# Antibody Fv substitutions against an aminotransferase class I/classII domain-containing protein from Chromobacteriaceae

Target sequence: MHHAQENETTPLFARTAERLTKEFLCGLSALQRMKSEIDRCERIASDIASHGLNVTPLYSSQTGLEIYVRDADDEQAHRAIVQAAQSAELSVLPQPGSASYLLLPSLATPGNPRAITVWRA

Starting Fv, with heavy chain (HC) and light chain (LC) each numbered sequentially: VH: QVQLQQPGAELVKPGASVKLSCKASGYTSRHYNFHWVKQRPGRGLEWIGRIFPHLGFTKYNEKFKSKATLTVDKPSSTAYMQLSSLTSEDSAVYYCARASLANGGGLEYWGQGTTLTVSS VL: QAVVTQESALTTSPGETVTLTCRSSTGIKISRNPVNWVQEKPDHLFTGLIGGTNYRAPGVPARFSGSLIGDKAALTITGAQTEDEAIYFCALYRSNIWVFGGGTKLTVL

A model of the two together, with the target as the first chain:
Amino acid sequence: MHHAQENETTPLFARTAERLTKEFLCGLSALQRMKSEIDRCERIASDIASHGLNVTPLYSSQTGLEIYVRDADDEQAHRAIVQAAQSAELSVLPQPGSASYLLLPSLATPGNPRAITVWRA
Amino acid sequence: QVQLQQPGAELVKPGASVKLSCKASGYTSRHYNFHWVKQRPGRGLEWIGRIFPHLGFTKYNEKFKSKATLTVDKPSSTAYMQLSSLTSEDSAVYYCARASLANGGGLEYWGQGTTLTVSS
Amino acid sequence: QAVVTQESALTTSPGETVTLTCRSSTGIKISRNPVNWVQEKPDHLFTGLIGGTNYRAPGVPARFSGSLIGDKAALTITGAQTEDEAIYFCALYRSNIWVFGGGTKLTVL
């Protein structure tokens, strides 16, 4: 959200630089508002990894909070994900026909920005 | 509509290396794997390995671990398989296939295959 | 090391229901080891039909279905058509690798 009418007369290079700067600062602000949820996601990823699994937590404004579990035996991965979610007091929704789990705060709906998607990659 | 484009043929000499490509188009989701499959006449299909482009995760069939190296160029949505120290046993058709993480993990879309001939 | 076994050939007629099977030599539970079904038509034309044992790929005709029958995975074609004449491979996922069966040649007469 970066334009104003006055900015249409600014040279193109400068307008582009201003727009990119505003987008960057908005992104940092959004990241800071998510800090507690990002830290929680990282703790959950560490708990899953403690079961001997290779785990990568990620956050982006486009896809939200994600945890990728690499090269895991199906049974081992399932147990680790469920136990980590229970320890974090999150509900677990396995996604039928999918290599993913949705971890939700109590009473949250899918699409909640604080939900965590765990992918078995 | 997802499409996977592979070169039709490669001719190489024994002992050399070759890098086979597989370019995906028509889909932008990052929740999929590229798989590579070898087909020789009378030998059926052999799974070589997979790569998860988003994070670069690889898994190999142990039979091919010293033969094949899987990489990806994310900006071009192109997967690569390098085959090293080629012998006549490597002459085959090589397919790439794409599996969504979300839809049961099936091998939904296949390239037309690259026919690799290893000959003196 | 698993060996995946399929019928080598089956013959059916248009309109009939035919079932292709896929079995593992190691006696594993197929419900924990997803099975893919792939169709090969002439000129190396491969199409994925079924993933995760019973999930039909997008655009695959509804006459194709995947299931478990006892200790086997099954691909059922309900109302076979002449264009279904092809080679059908299953692939079993176990120990983080895929193992293909030898393929079943389906003839539709």
């Amino acid at each position: 959200m970066h334009h104003a009418q006055e900015n249409e007369t600014t040279p193109l290079f400068a307008r582009t630089a201003e727009r990119l700067t505003k987008e960057f600062l908005c992104g940092l602000s959004a990241l800071q508002r998510m800090k507690s949820e990002i830290d929680r996601c990282e703790r959950i990823a560490s708990d899953i990894a403690s079961h001997g699994l290779n785990v990568t937590p990620l956050y982006s404004s486009q896809t939200g909070l994600e945890i990728y579990v690499r090269d895991a035996d199906d049974e081992q991965a399932h147990r680790a994900i469920v136990q980590a979610a229970q320890s974090a007091e999150l509900s677990v929704l396995p996604q039928p026909g999918s290599a993913s789990y949705l971890l939700l705060p109590s009473l949250a709906t899918p699409g909640n920005p604080r939900a965590i998607t765990v992918w078995r990659a | 509509q997802v499409q996977l484009q592979q070169p039709g043929a490669e001719l190489v000499k024994p002992g050399a290396s070759v890098k086979l490509s597989c370019k995906a188009s028509g889909y932008t989701s990052r929740h999929y794997n590229f798989h590579w499959v070898k087909q020789r006449p009378g030998r059926g299909l052999e799974w070589i390995g997979r790569i998860f482009p988003h994070l670069g995760f690889t898994k190999y069939n142990e039979k091919f671990k010293s033969k094949a190296t899987l990489t990806v160029d994310k900006p071009s949505s192109t997967a690569y398989m390098q085959l090293s120290s080629l012998t006549s046993e490597d002459s085959a058709v090589y397919y790439c296939a794409r599996a969504s993480l979300a839809n049961g993990g099936g091998l939904e879309y296949w390239g037309q295959g690259t026919t690799l001939t290893v000959s003196s | 090391q698993a060996v995946v076994t399929q019928e080598s050939a089956l013959t059916t007629s248009p309109g009939e229901t035919v079932t292709l099977t896929c079995r593992s030599s190691t006696g594993i539970k197929i419900s924990r080891n997803p099975v893919n079904w792939v169709q090969e038509k002439p000129d190396h034309l491969f199409t994925g039909l079924i993933g995760g044992t019973n999930y039909r790929a997008p655009g695959v005709p509804a006459r194709f279905s995947g299931s478990l029958i006892g200790d086997k995975a099954a691909l059922t074609i309900t109302g076979a058509q002449t264009e279904d004449e092809a080679i059908y491979f299953c692939a079993l996922y176990r120990s983080n690798i895929w193992v293909f069966g030898g393929g079943t040649k389906l003839t539709v007469l």

All structures and effects described here are computational predictions, and none comes from a binding measurement.

## CDR-H1 and the surrounding contacts

The first mutant is HC H31->K. In the starting design, which serves as the reference, H31 hydrogen-bonds to target E66, Y68 and W119 and rests against both aromatic rings. The substitution is strongly disfavored by the calculation, which finds no reliable binding mode. A flexible lysine probably cannot reproduce the compact ring's combination of packing and hydrogen bonding.

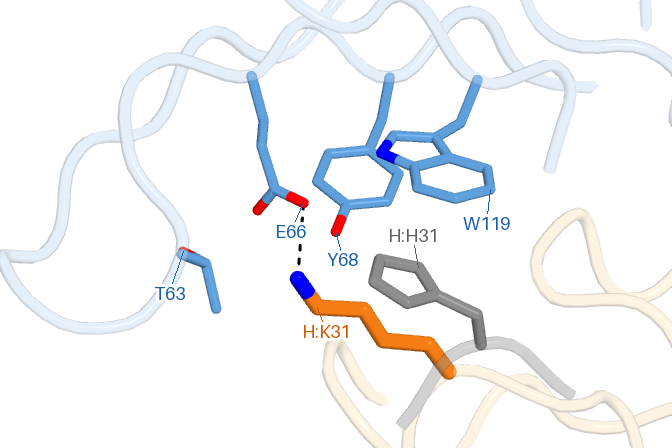
HC H31->K near target T63, E66, Y68 and W119, with the old side chain gray, the new one orange and target residues blue. Each close-up shows one of several predicted models, with close polar atoms joined by dashes; a bond that most other predictions lack is treated as absent in the text.

Next is HC R30->Y + F52->L + T58->Y + LC Y55->N. R30 hydrogen-bonds to target T63 and forms a salt bridge with E66, F52 lies against target Y68 and A121, T58 grazes target R70 and D71, and Y55 contacts target G97. Predicted binding is much weaker. No clear complex emerges, and the four effects cannot be separated.

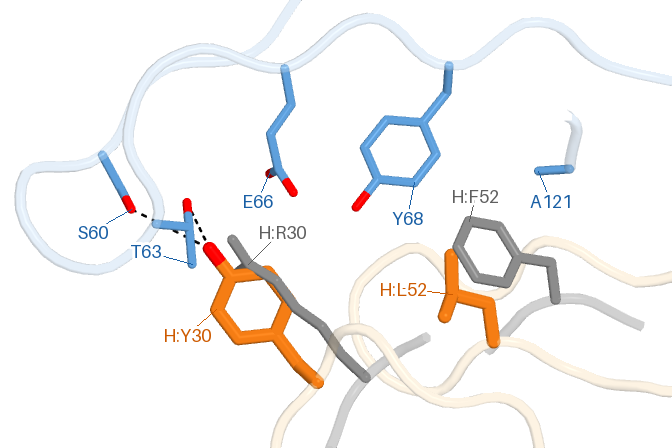
HC R30->Y + F52->L beside target T63, E66, Y68 and A121.

HC R30->K + F57->L + L101->S + LC N96->V again alters the partner of target T63 and E66. F57 covers target R70 and A121, L101 contacts target W119 and shares a backbone hydrogen bond with A99, and N96 bonds to the backbone of target D71. This mutant is expected to be a far weaker binder, with no settled orientation. Reduced packing may contribute, but no substitution is isolated.

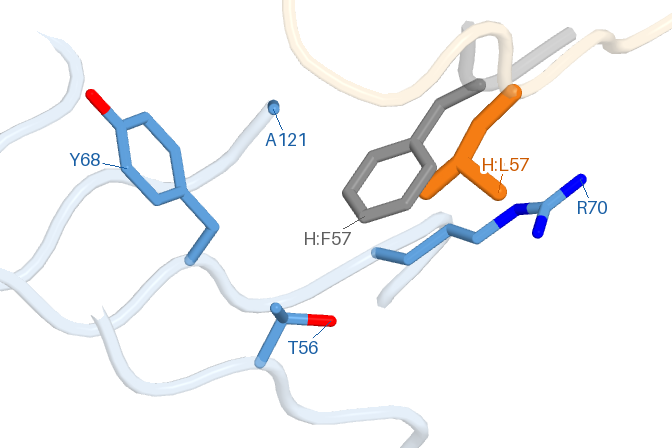
HC F57->L with target T56, Y68, R70 and A121.

## CDR-H3 and combinations across the loops

HC N103->V replaces a CDR-H3 residue that only brushes target G97. It is predicted to diminish binding sharply, leaving the placement of the Fv uncertain. So slight a contact does not explain the result, although a β-branched valine might disturb the loop's shape.

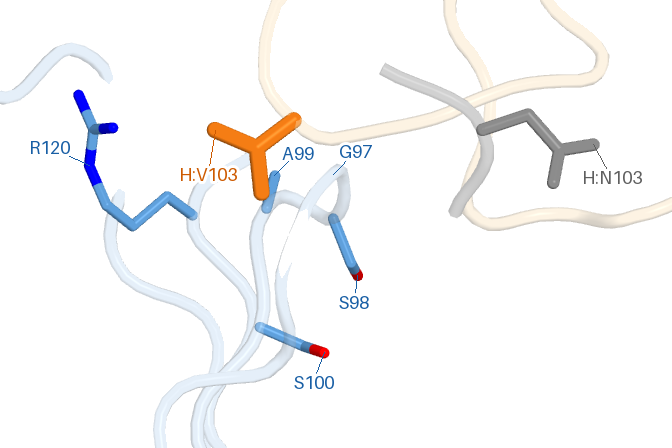
HC N103->V by target G97, S98, A99 and R120.

HC G104->S adds a side chain where the main chain hydrogen-bonds to that of target G97. The calculation strongly disfavors it and yields no dependable complex. The contacts do not show why.

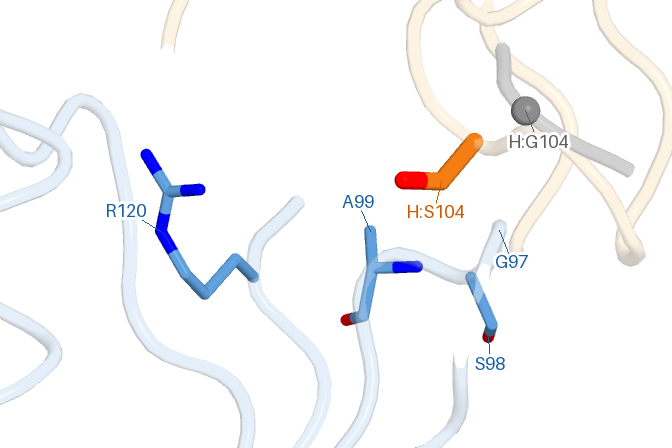
HC G104->S facing target G97, S98, A99 and R120.

In HC R30->K + H54->L + G104->P + LC I97->R, R30 and G104 have the contacts already described, H54 leans on target Y68, and I97 has no persistent partner. Predicted binding is far weaker, and the docking is unresolved. Proline lacks a backbone NH and restricts loop geometry, but any of the four could contribute.

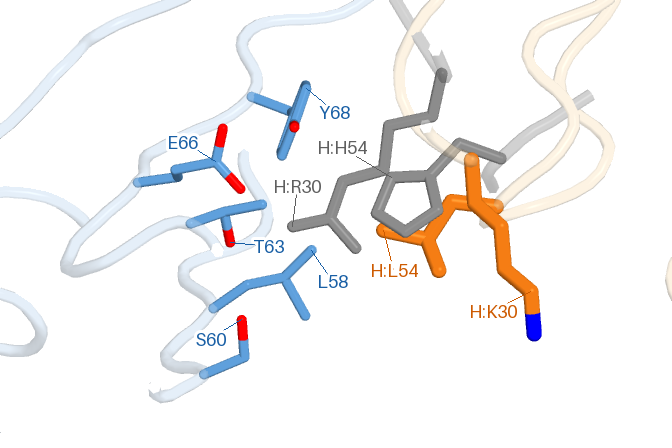
HC H54->L + R30->K near target L58, T63, E66 and Y68.

HC L55->F + F57->H + G104->H + LC R32->S changes the residues against target L58 and Y68, R70 and A121, and G97, respectively, along with an arginine paired with target E75. The set is predicted to weaken binding greatly. Without a well-defined complex, the cause remains open.

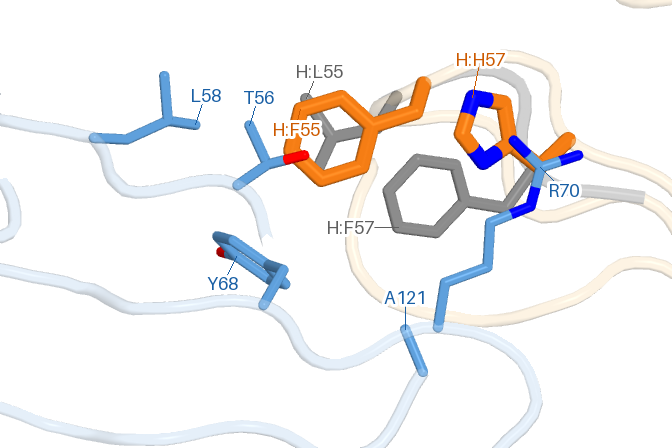
HC F57->H + L55->F over target T56, L58, Y68, R70 and A121.

## CDR-H2 and the target strands

HC H54->L now appears alone, at the CDR-H2 position touching target Y68. It is predicted to strengthen binding and becomes the reference. Leucine keeps the Y68 contact, while HC K59 gains a salt bridge to target D71 and LC N96 loses its bond to that residue's backbone. A nonpolar side chain plausibly suits the surface around target Y68 and L58. The earlier combination had masked this benefit.

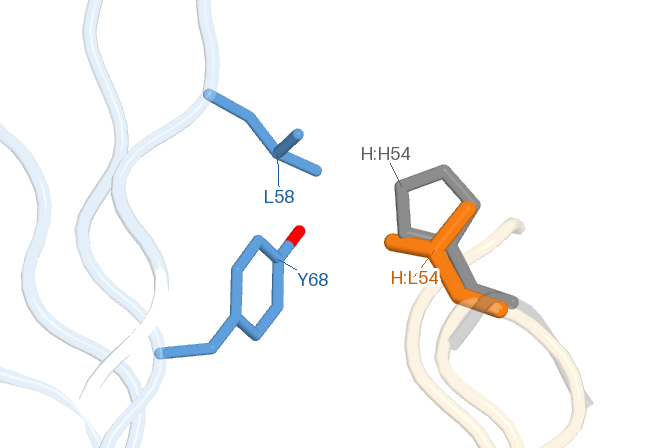
HC H54->L next to target L58 and Y68.

HC F52->G removes the ring lying against target Y68 and A121. The mutant is expected to be a much weaker binder and adopts no convincing binding mode. Glycine presumably leaves a gap where the ring supplied packing.

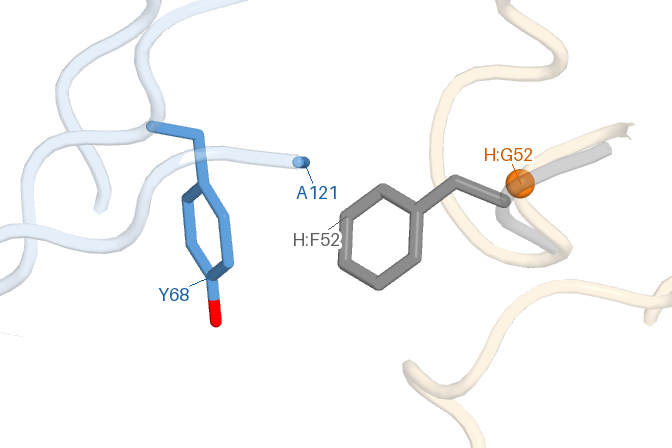
HC F52->G opposite target Y68 and A121.

HC L55->R exchanges a leucine that, in this reference, contacts target T56 and Y68. Predicted binding is much weaker, with no trustworthy arrangement of the chains. A long, charged side chain probably fits poorly on this uncharged patch.

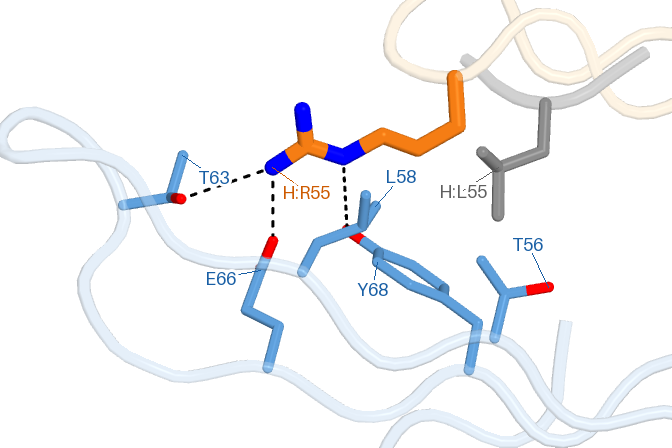
HC L55->R among target T56, L58, E66 and Y68.

HC F57->W enlarges the ring over target R70 and A121. This substitution is favored by the calculation and joins H54->L in the reference. Tryptophan keeps both contacts and adds target T56, Y68 and V69. HC T58 gains a backbone hydrogen bond to target R70, while the HC K59 salt bridge disappears. The broader indole likely covers the strands more completely.

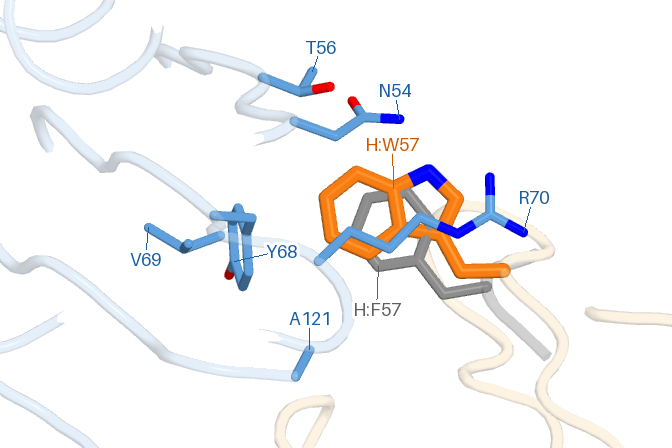
HC F57->W against target T56, Y68, V69, R70 and A121.

HC R50->K swaps the basic residue paired with target D71. Predicted binding is essentially unchanged, and the reference keeps arginine. Lysine forms the same salt bridge, suggesting that either cation serves.

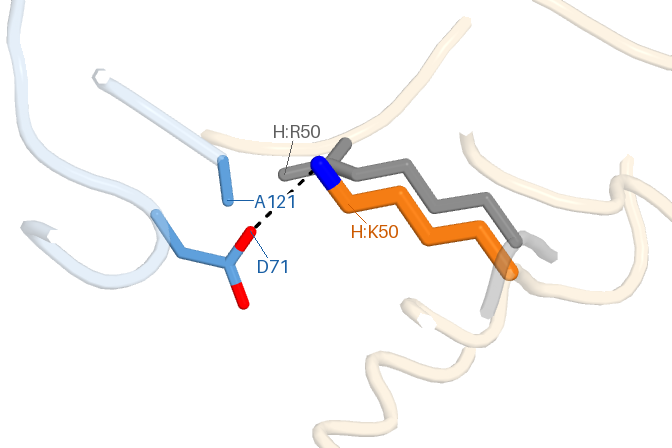
HC R50->K with target D71 and A121.

HC F52->I puts a branched aliphatic group in place of the ring on target Y68 and A121. The calculation strongly disfavors the mutant. Isoleucine hardly reaches A121, and the Fv shifts. Despite some new contacts elsewhere, HC R30 loses its salt bridge to target E66, and HC H31 loses its packing on target Y68 and its hydrogen bond to W119. The flat ring apparently helps position CDR-H1 in a way that hydrophobicity alone does not.

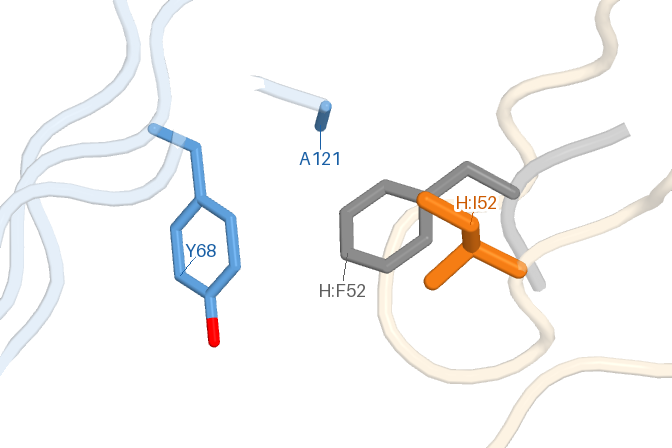
HC F52->I beside target Y68 and A121.

## CDR-H3, the light chain and the target loops

HC G104->H, taken singly, alters the backbone partner of target G97. Predicted binding stays about level, and the substitution is not kept. Histidine rests on target G97 and S98 and bonds to the S98 backbone, perhaps offsetting the lost G97 bond. Glycine is therefore not essential in this reference, and size alone is unlikely to explain the serine result.

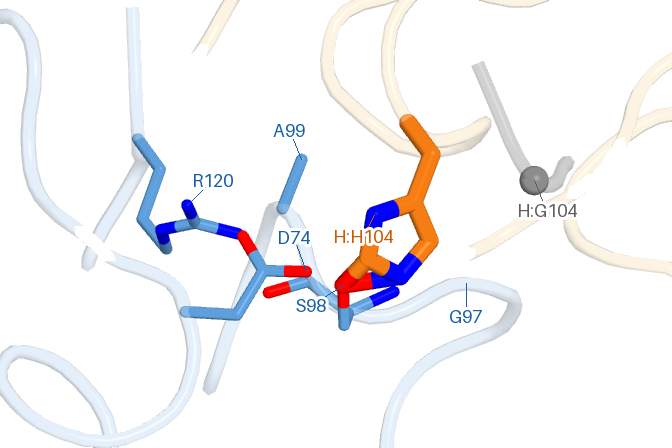
HC G104->H near target G97, S98, A99 and R120.

The next mutant is HC G104->N + G105->F + LC P34->H + S95->I. Beyond the G104 backbone bond, these positions offer little: P34 skims target D74, while G105 and S95 have no lasting contacts. The combination is predicted to boost binding and becomes the reference.

N104 retains the backbone bond and adds packing on target G97, and F105 lies against target A99 and R120. H34 hydrogen-bonds to target D74, and I95 runs along target D71, A72 and D73. LC R94 gains a salt bridge to target D73 and LC N96 a hydrogen bond to D71, although HC R50 now sits near the like-charged target R70. The wider contact area probably explains the gain, but no single substitution can be credited.

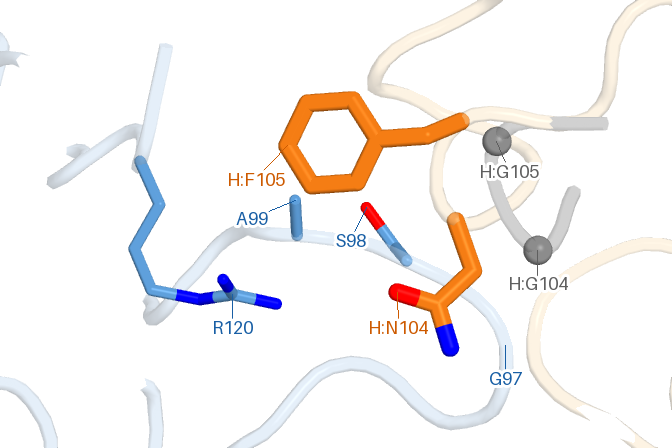
HC G104->N + G105->F alongside target G97, S98, A99 and R120.

LC N96->A shortens a CDR-L3 residue that now hydrogen-bonds to target D71 and the A121 backbone. The calculation shows no appreciable change, so asparagine stays. Alanine still touches D71, but both hydrogen bonds are lost, as is the LC I95 contact with D71. These interactions seem to contribute little on balance.

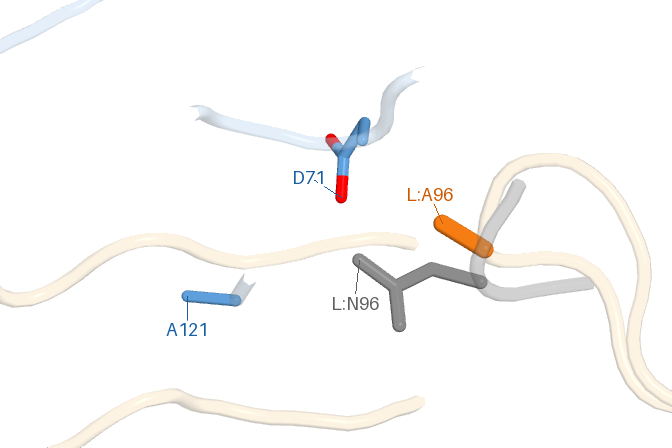
LC N96->A by target D71 and A121.

## The resulting interface

The best design carries HC H54->L + F57->W + G104->N + G105->F + LC P34->H + S95->I. It has a well-defined modelled interface and is expected to be a far stronger binder than the starting Fv.

Final Fv sequence: VH: QVQLQQPGAELVKPGASVKLSCKASGYTSRHYNFHWVKQRPGRGLEWIGRIFPLLGWTKYNEKFKSKATLTVDKPSSTAYMQLSSLTSEDSAVYYCARASLANNFGLEYWGQGTTLTVSS VL: QAVVTQESALTTSPGETVTLTCRSSTGIKISRNHVNWVQEKPDHLFTGLIGGTNYRAPGVPARFSGSLIGDKAALTITGAQTEDEAIYFCALYRINIWVFGGGTKLTVL

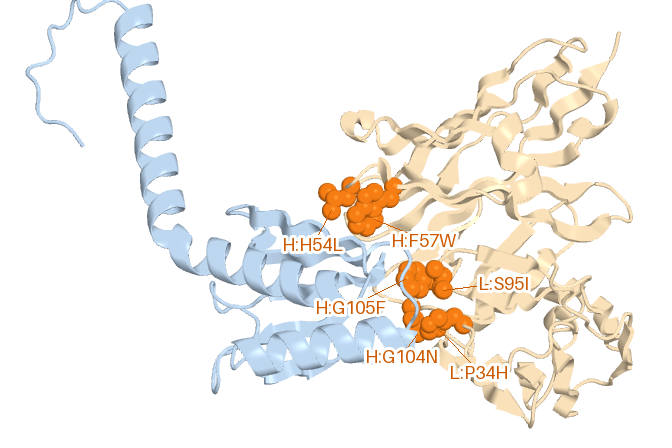
The final complex, with the target pale blue, the Fv pale orange and side chains that differ from the start as orange spheres.

The predictions favor ring and nonpolar side chains on the strands around target Y68: phenylalanine at HC 52, leucine at HC 54 and 55, and tryptophan at HC 57. Next to these, HC H31 bonds to target E66, Y68 and W119. HC R30 and L101 supply further contacts, though neither is changed in isolation.

At the acidic target segment D71 to D74, the favored design presents a cation at HC 50, either arginine or lysine, together with LC R94, H34 and I95. HC N104 and F105 cover target G97, A99 and R120. The support for H34, I95, N104 and F105 applies only to the group, while LC 96 tolerates alanine.

The calculations argue against lysine at HC 31, glycine or isoleucine at HC 52 and arginine at HC 55. They also disfavor valine at HC 103 and serine at HC 104 in the starting design, so even CDR-H3 positions with little target contact call for care.